# Substitutions in a minibinder for a Deinococcus Nudix protein

The target is a Nudix hydrolase domain-containing protein from Deinococcus.

Target sequence: MFRRKDFYVNARAVIEREGEHGREVLLQVRAKPGQPRTLELPGGQLDPFESIPAALRREVMEETGLTVTAFLDDPRATTSSAPGGDVECLTPAFVYQTTRGPVDSVGFFFRVQASGEPLTRGDHAEAPRWVPVRDLRTQVQTRPEDFNWLTLAALRHLYAHPWADA

Starting minibinder sequence: MDVSGMSEDEKFELKKKLRREMRQQSKRLQMELAEQGVSRREIRRALRRFMREFKEKNAGFFSEEEFEDLVRRIEVDFFDGEPLED

In silico complex, binder last:
Amino acid sequence: MFRRKDFYVNARAVIEREGEHGREVLLQVRAKPGQPRTLELPGGQLDPFESIPAALRREVMEETGLTVTAFLDDPRATTSSAPGGDVECLTPAFVYQTTRGPVDSVGFFFRVQASGEPLTRGDHAEAPRWVPVRDLRTQVQTRPEDFNWLTLAALRHLYAHPWADA
Amino acid sequence: MDVSGMSEDEKFELKKKLRREMRQQSKRLQMELAEQGVSRREIRRALRRFMREFKEKNAGFFSEEEFEDLVRRIEVDFFDGEPLED
Repeated sequence: MFRRKDFYVNARAVIEREGEHGREVLLQVRAKPGQPRTLELPGGQLDPFESIPAALRREVMEETGLTVTAFLDDPRATTSSAPGGDVECLTPAFVYQTTRGPVDSVGFFFRVQASGEPLTRGDHAEAPRWVPVRDLRTQVQTRPEDFNWLTLAALRHLYAHPWADA
Repeated sequence: MDVSGMSEDEKFELKKKLRREMRQQSKRLQMELAEQGVSRREIRRALRRFMREFKEKNAGFFSEEEFEDLVRRIEVDFFDGEPLED
């Protein structure tokens, strides 16, 4: 008998704005009972048949209270409908895959802009914070333990490639 | 729930809504129990009971396999896939 694999698919957001001190990214604190308090980028699992951009918008709204208003890297999404089903093709900003660890997963990161007021109390998370990209680079380099390990990997990837003049 | 008058598209959309509701209510329950100091093991048991009851109230929308898959996905989200200890 063939069993389903525990394999998880996620959409996650790098939410950016131009702030008083330059470009900023929204981070939230993961403060679940019995777990370390770490900074993380918002996101989560796709539901079955959920469009990847729809999952991203939903997760951003649920976790931060913000509404996604623009994708900074055009996903170039196309849709196709046929008797066999509907398919959406797109390009995320980047993909991650866990290659060792407690959770077998792949995810899609999108760089986005959003509007609205961040929630003052999230799902076990403290209120999200805007962090200047310049300060965030220093924190990633000098205090990597402050970050959730998936978020750390994403930020290291962003800083290893042109993320504009962060 | 009587679904005999629903189109396949309506059933599909309702099923998506029900998954979202189950996840959201599970999250609220987990948060309430954690605030009361309930152990992670007992939280997981309470979540499984809640999700089973939710499935039974909405009979016809989830196969047993789909339900088990959804339970595992919700537990990974809340417990990071780690074995639970007493």

All outcomes come from evaluating interfaces in predicted structures, so neither structures nor outcomes are measured.

## 1. Positions 30 and 76

The first mutant combines Gln30→His in the binder's helix 1 with Val76→Asn in helix 3, and it ranks worse than the starting design, which remains the baseline. Neither sequence is placed reliably on the target, so contacts cannot explain the difference.

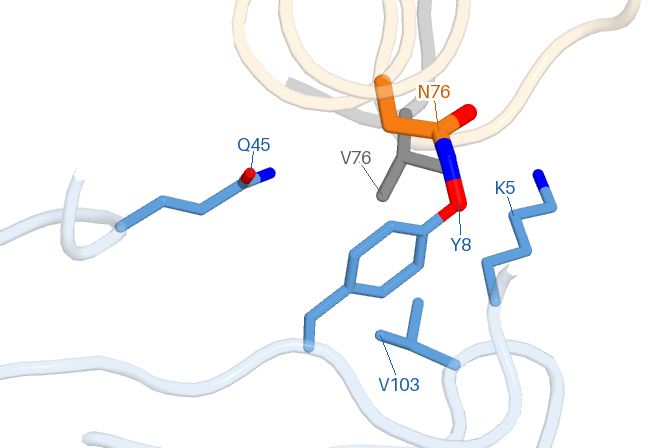
Val76→Asn, with the old side chain in gray, the new one in orange, and target Lys5, Tyr8, Gln45 and Val103 in blue. The close-ups each come from a single predicted structure, whose polar contacts are dashed; only those that persist from model to model count as bonds in the text.

## 2. Positions 19, 31 and 56

Arg19→Tyr and Met31→Glu in helix 1, with Glu56→Arg in helix 2, leave the ranking about the same. Charge is redistributed across two helices, but a definite binding arrangement is still missing. The baseline stands.

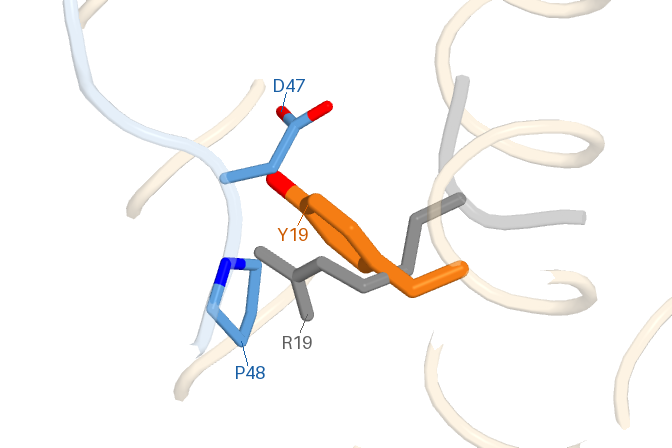
Arg19→Tyr beside target Asp47 and Pro48.

## 3. Positions 23, 27, 30 and 72

Arg23→Met, Lys27→Asn and Gln30→Asp in helix 1, plus Arg72→Val in helix 3, are disfavored by the calculation. The mutant loses three positive charges and gains a negative one. Without a trustworthy complex, the decline cannot be traced to particular partners on the target.

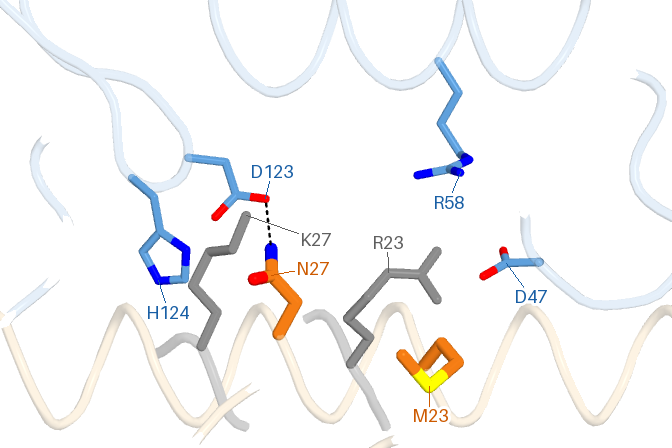
Arg23→Met and Lys27→Asn with target Asp47, Arg58, Asp123 and His124.

## 4. Positions 20, 27 and 78

With Arg20→Glu and Lys27→Asn in helix 1 and Phe78→Tyr in helix 3, the mutant ranks worse. Helix 1 again loses positive charge, but the binder's placement is too uncertain to support a structural explanation. The starting design is still the baseline.

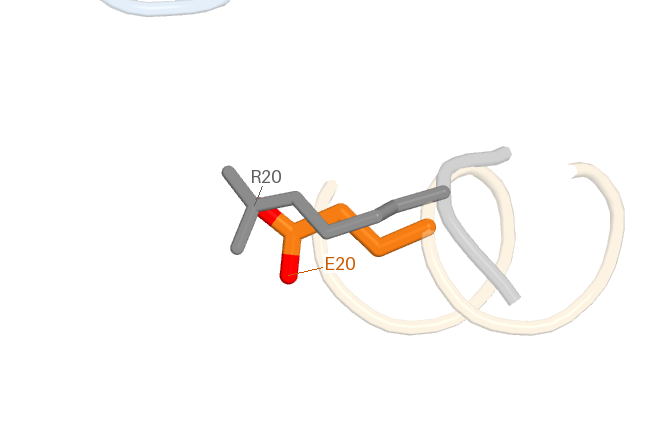
Arg20→Glu, with the old binder laid onto the new pose and no target residue near enough to draw.

## 5. Positions 35, 40 and 78

Glu35→Asp in helix 1, Arg40→Met in helix 2 and Phe78→Asn in helix 3 are together predicted to be advantageous, and this mutant becomes the baseline.

A well-defined complex now appears, and each new side chain takes part. Asp35 forms a salt bridge with target Arg121, Met40 rests against target Pro33, and Asn78 hydrogen-bonds to target His124. The pairings make chemical sense: a carboxylate complements arginine, a flexible nonpolar chain suits a proline ring, and an amide offers hydrogen bonding that phenylalanine cannot. Their separate contributions are unknown.

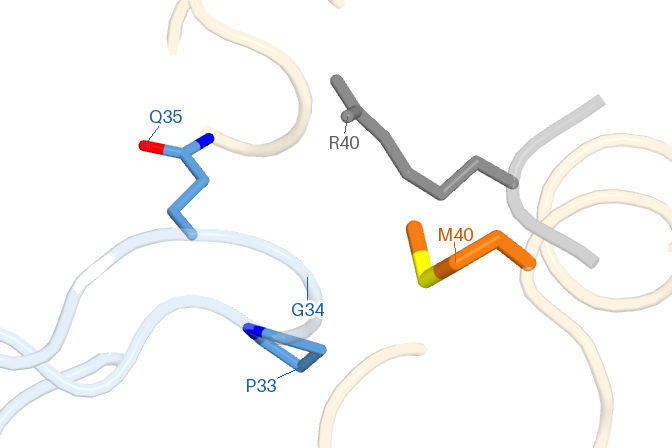
Arg40→Met beside target Pro33, Gly34 and Gln35.

## 6. Positions 20 and 76

Arg20→Asp in helix 1 and Val76→Ile in helix 3 are predicted to be severely damaging, and both are discarded.

In the baseline, Arg20 lies against target Arg58 despite their shared charge. Val76 touches target Tyr8 and Gln45 and makes a backbone hydrogen bond to target Lys32. The mutant no longer docks convincingly. An acid beside target Arg58 looks attractive, but it might be repelled by acidic target residues nearby. Alternatively, isoleucine may crowd its site.

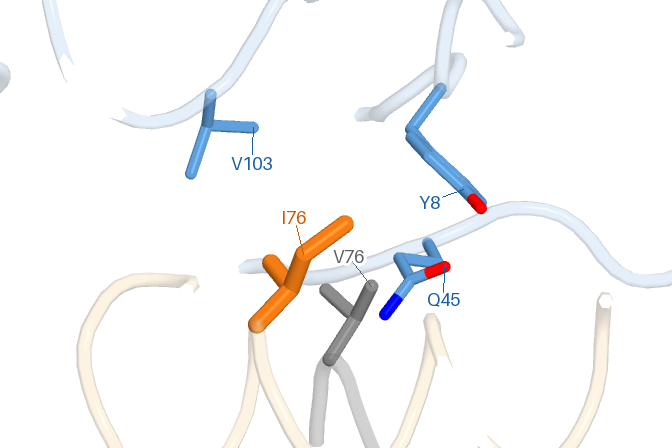
Val76→Ile with target Tyr8, Gln45 and Val103.

## 7. Positions 23, 27, 28 and 72

The mutant carrying Arg23→His, Lys27→Thr and Arg28→Tyr in helix 1 and Arg72→His in helix 3 ranks worse and is not kept.

Each original side chain forms a salt bridge: Arg23 with target Asp47 and Glu59, Lys27 with target Glu62, Arg28 with target Asp123, and Arg72 with target Asp6. In the shifted complex, His23 only grazes target Asp47, Thr27 and Tyr28 meet target Asp123 without a complementary charge, and His72 hydrogen-bonds to target Arg3 and Asp6. A new bridge from binder Asp69 to target Arg4 apparently does not compensate, suggesting that this acidic surface prefers long, positive side chains.

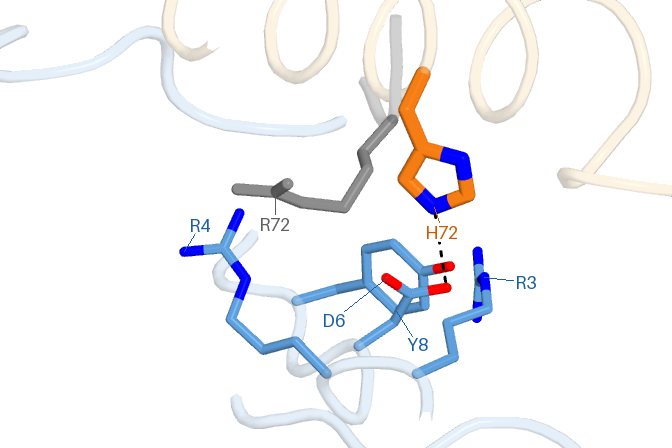
Arg72→His with target Arg3, Arg4, Asp6 and Tyr8.

## 8. Positions 19 and 30

Arg19→Tyr and Gln30→His, both in helix 1, are favored by the calculation and enter the baseline.

Position 19 gives up its salt bridge to target Asp47, and the tyrosine instead lies against that residue and target Pro48. His30 preserves glutamine's contact with target Pro33 and its hydrogen bond to target His124, while also packing against the latter. Elsewhere, binder Arg23 gains a bridge to target Glu62 as it leaves target Gln45, and binder Asp80 gains a hydrogen bond to target Gln35. The flat rings may fit these target loops better. Both substitutions appeared in earlier mutants that brought no gain, but with different companions and no settled interface.

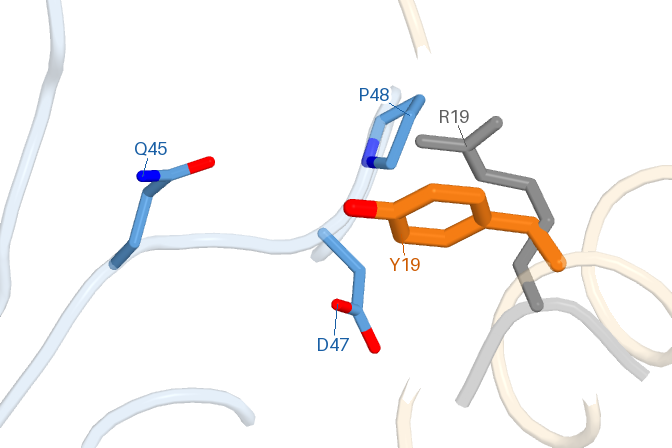
Arg19→Tyr with target Gln45, Asp47 and Pro48.

## 9. Positions 43 and 76

Pairing Ile43→Leu in helix 2 with Val76→Asn in helix 3 is predicted to be damaging, so the baseline is unchanged.

Val76 sits against target Tyr8 and Val103. Asparagine keeps the tyrosine contact but trades the valine for packing and hydrogen bonding with target Gln45. Position 43 makes no persistent target contact in either form. The cost could lie in the trade at 76 or in leucine's effect on the binder's own fold.

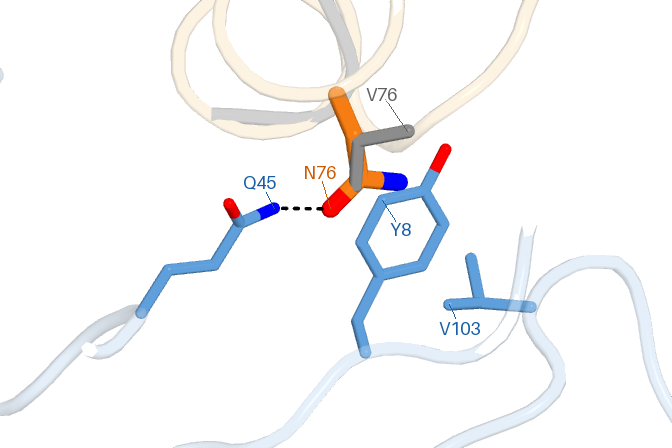
Val76→Asn with target Tyr8, Gln45 and Val103.

## 10. Positions 16, 23 and 79

Lys16→Val and Arg23→Pro in helix 1, with Phe79→Thr in helix 3, rank far worse than the baseline.

Lys16 only brushes target Pro48 and Phe49, as Phe79 does target Gln35, whereas Arg23 bridges target Asp47 and Glu62. The mutant has no dependable binding arrangement. Proline is the likeliest cause, because it removes the charge and also lacks the backbone amide hydrogen needed within a helix.

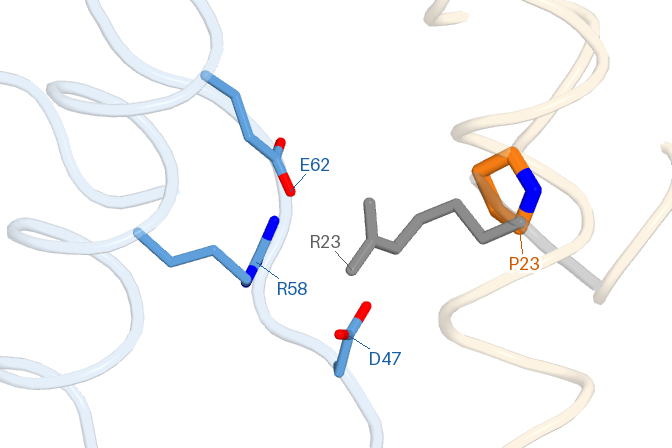
Arg23→Pro with target Asp47, Arg58 and Glu62.

## 11. Positions 34, 61, 76 and 83

Ala34→Gly in helix 1, Val76→Asn in helix 3, and the loop substitutions Phe61→Val and Pro83→Asn give a mutant that ranks better. All four are carried forward.

Asn76 again keeps target Tyr8, loses target Val103 and hydrogen-bonds to target Gln45. Binder Gly34 touches target Pro33 more lightly than alanine does, and binder Met31 gains contact with target Arg121, perhaps because helix 1 settles differently. Positions 61 and 83 have no lasting target contacts. Since Val76→Asn also occurs in the disfavored mutants 1 and 9, its hydrogen bond alone cannot explain the gain, and the accompanying substitutions probably matter.

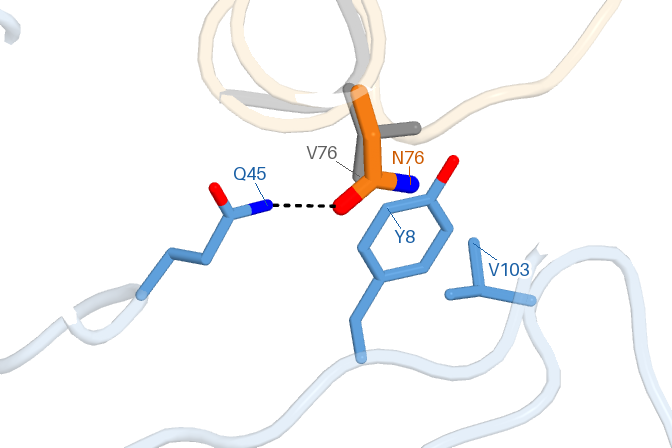
Val76→Asn beside target Tyr8, Gln45 and Val103.

## 12. Positions 25, 68 and 84

Gln25→Arg in helix 1, Glu68→Leu in helix 3 and Leu84→Phe in a loop are predicted to be tolerated, with no clear gain, and are not adopted. None of these positions consistently engages the target before or after. Elsewhere, binder Arg28 gains a bridge to target Asp123 while binder Arg20 approaches the like-charged target Arg58, effects that may offset each other.

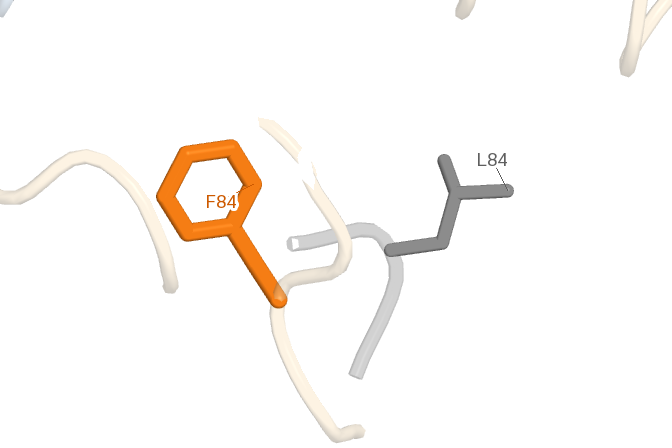
Leu84→Phe, with the old binder laid onto the new pose and no target residue near enough to draw.

## 13. Positions 76 and 80

Asn76→Phe in helix 3 and Asp80→Phe in the following loop are disfavored by the calculation, leaving mutant 11 as the baseline.

Phe76 contacts target Tyr8 and Val103 but cannot reproduce asparagine's hydrogen bond to target Gln45. Asp80 forms salt bridges with target Arg30 and Lys32 and a hydrogen bond with target Gln35, whereas Phe80 merely skims that glutamine. Nonpolar bulk seems a poor replacement for this polar network, even though binder Arg20 and Lys27 gain salt bridges.

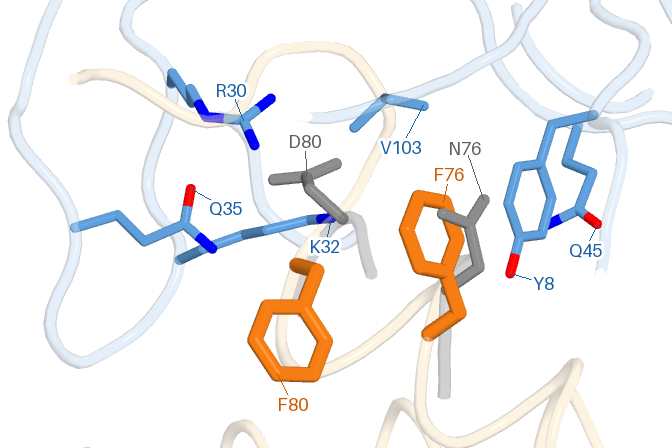
Asp80→Phe and Asn76→Phe with target Tyr8, Arg30, Lys32, Gln35, Gln45 and Val103.

## 14. Positions 78 and 80

Asn78→Glu in helix 3, combined with Asp80→Phe in the loop, ranks worse and is set aside.

Glu78 hydrogen-bonds to target His124, which Asn78 only brushes in this baseline, but binder His30 loses its own hydrogen bond there. Binder Met40 also loses target Pro33, and Asn76 switches its hydrogen bond from target Gln45 to target Tyr8. Phe80 again forfeits the bridges to target Arg30 and Lys32. That shared loss points to the importance of Asp80, although neither mutant isolates it.

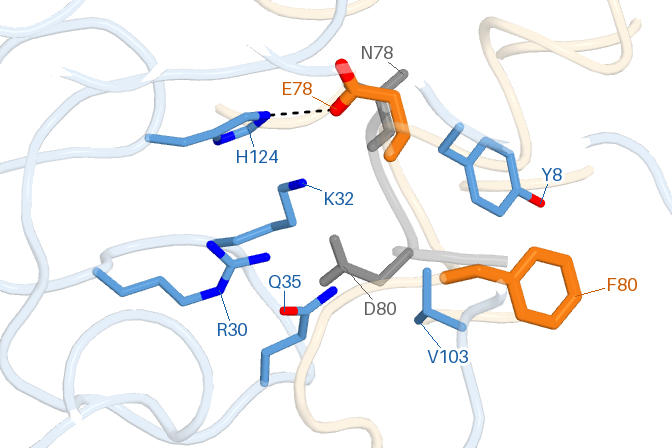
Asp80→Phe and Asn78→Glu with target residues including Arg30, Lys32, Gln35 and His124.

## 15. Positions 19, 23, 27 and 76

Tyr19→Thr, Arg23→Asn and Lys27→Asn in helix 1, with Asn76→Ile in helix 3, are strongly disfavored relative to the baseline.

Thr19 keeps target Asp47 but no longer covers target Pro48. Asn23 offers a hydrogen bond to target Asp47 in place of salt bridges to that residue and target Glu62. Ile76 retains target Tyr8 but loses the hydrogen bond to target Gln45. Asn27 stays against target Asp123 and His124 and adds a hydrogen bond to the aspartate, apparently too little to make up for the lost reach and charge.

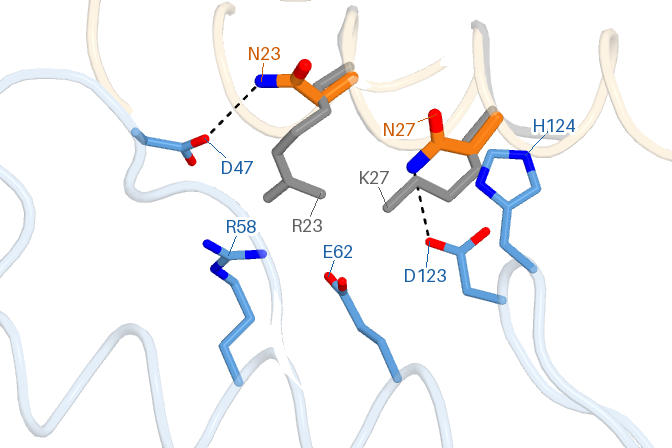
Lys27→Asn and Arg23→Asn with target Asp47, Arg58, Glu62, Asp123 and His124.

## 16. Positions 19, 30 and 70

With Tyr19→Val and His30→Gln in helix 1 and Leu70→Val in helix 3, the mutant ranks far worse, and the baseline holds.

Val19 touches target Pro48 but loses target Asp47. Gln30 keeps target Pro33 but lacks the hydrogen bond to target His124, and Val70 loses leucine's faint contact with target Pro48. New bridges from binder Lys27 to target Glu59 and Glu62 do not rescue the mutant. Together with mutant 8, this suggests that one or both rings help helix 1 fit.

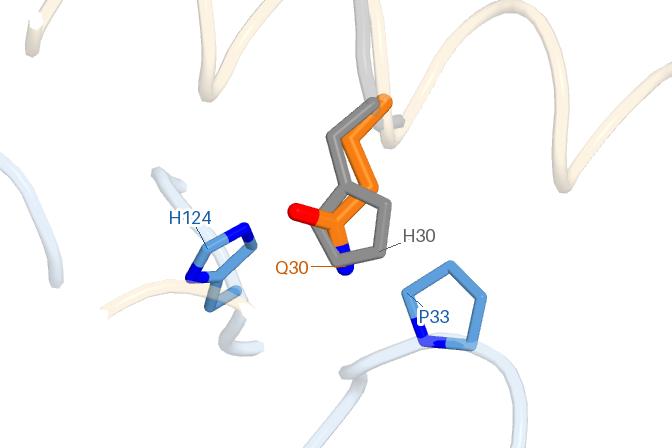
His30→Gln with target Pro33 and His124.

## 17. Positions 45 and 57

Arg45→His and Lys57→Arg, both in the binder's helix 2, are about neutral in the calculation and are not retained. Neither position makes sustained target contact with either side chain, which fits the result. Small adjustments of binder Asp69 and Arg72 around target Asp6 have no evident net effect.

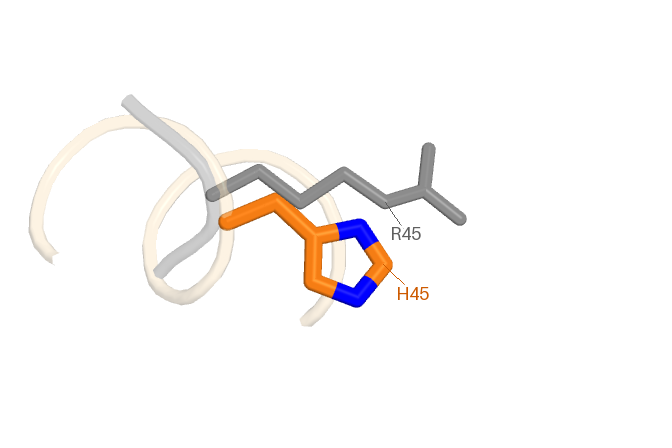
Arg45→His, with no target residue near enough to draw.

## 18. Positions 16, 23, 69 and 77

Lys16→Arg and Arg23→Tyr in helix 1, plus Asp69→Ile and Asp77→His in helix 3, are predicted to be highly damaging and are dropped.

Position 16 remains peripheral, and position 69 has no regular target partner. His77 keeps the backbone hydrogen bond to target Lys32 and removes a like-charge approach to target Glu59. Tyr23, however, only grazes target Gln45 and Asp47, and binder Asn76 loses its hydrogen bond. Losing the Arg23 bridges is a plausible cause, even though binder Arg20 takes over its partners, target Asp47 and Glu62.

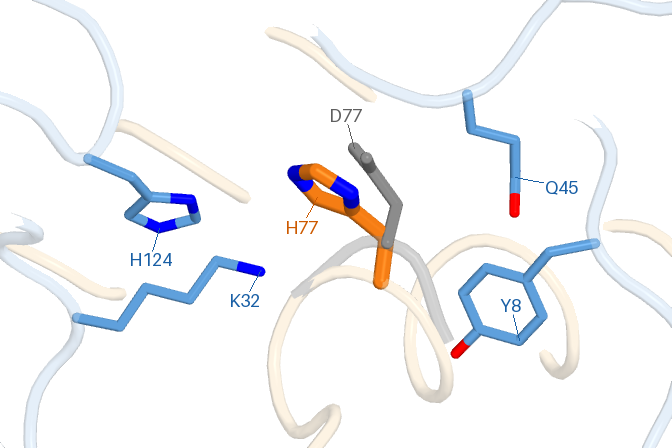
Asp77→His with target Tyr8, Lys32, Gln45 and His124.

## The resulting design

Mutant 11 is the best overall, combining its own substitutions with those of mutants 5 and 8. It ranks far better than the starting design and has a confidently predicted interface.

Final sequence: MDVSGMSEDEKFELKKKLYREMRQQSKRLHMELGDQGVSMREIRRALRRFMREFKEKNAGVFSEEEFEDLVRRIENDNFDGENLED

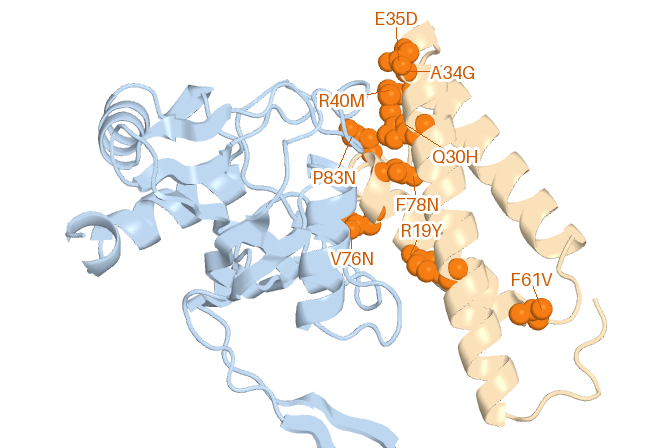
The whole final complex, with the target in pale blue, the binder in pale orange, and side chains that differ from the start as orange spheres.

## What the target wants from a binder

Along helix 1, the predictions favor a long positive side chain at 23, reaching target Asp47 and Glu62. They favor rings on either side of it: Tyr19 against target Asp47 and Pro48, and His30 against target Pro33 with a hydrogen bond to target His124. Binder Phe12 meets target Phe49, while the long Lys27 and Met31 and the acidic Asp35 engage the target loop bearing Arg121, Asp123 and His124. From helix 2, nonpolar Met40 covers target Pro33 and Gly34.

Helix 3 and the following loop supply mostly polar contacts. Binder Arg72 pairs with target Asp6, Arg73 hydrogen-bonds to target Gln45 and the backbone of target Leu46, and an acid at 80 bridges target Arg30 and Lys32. Beside target Tyr8, position 76 accommodates valine or asparagine depending on context.

The predictions argue against replacing Arg23, stripping positive charge from 23 and 27 together, shrinking Tyr19, enlarging position 76 or putting phenylalanine at 80. Because every mutant carries several substitutions, these preferences are inferences from recurring patterns.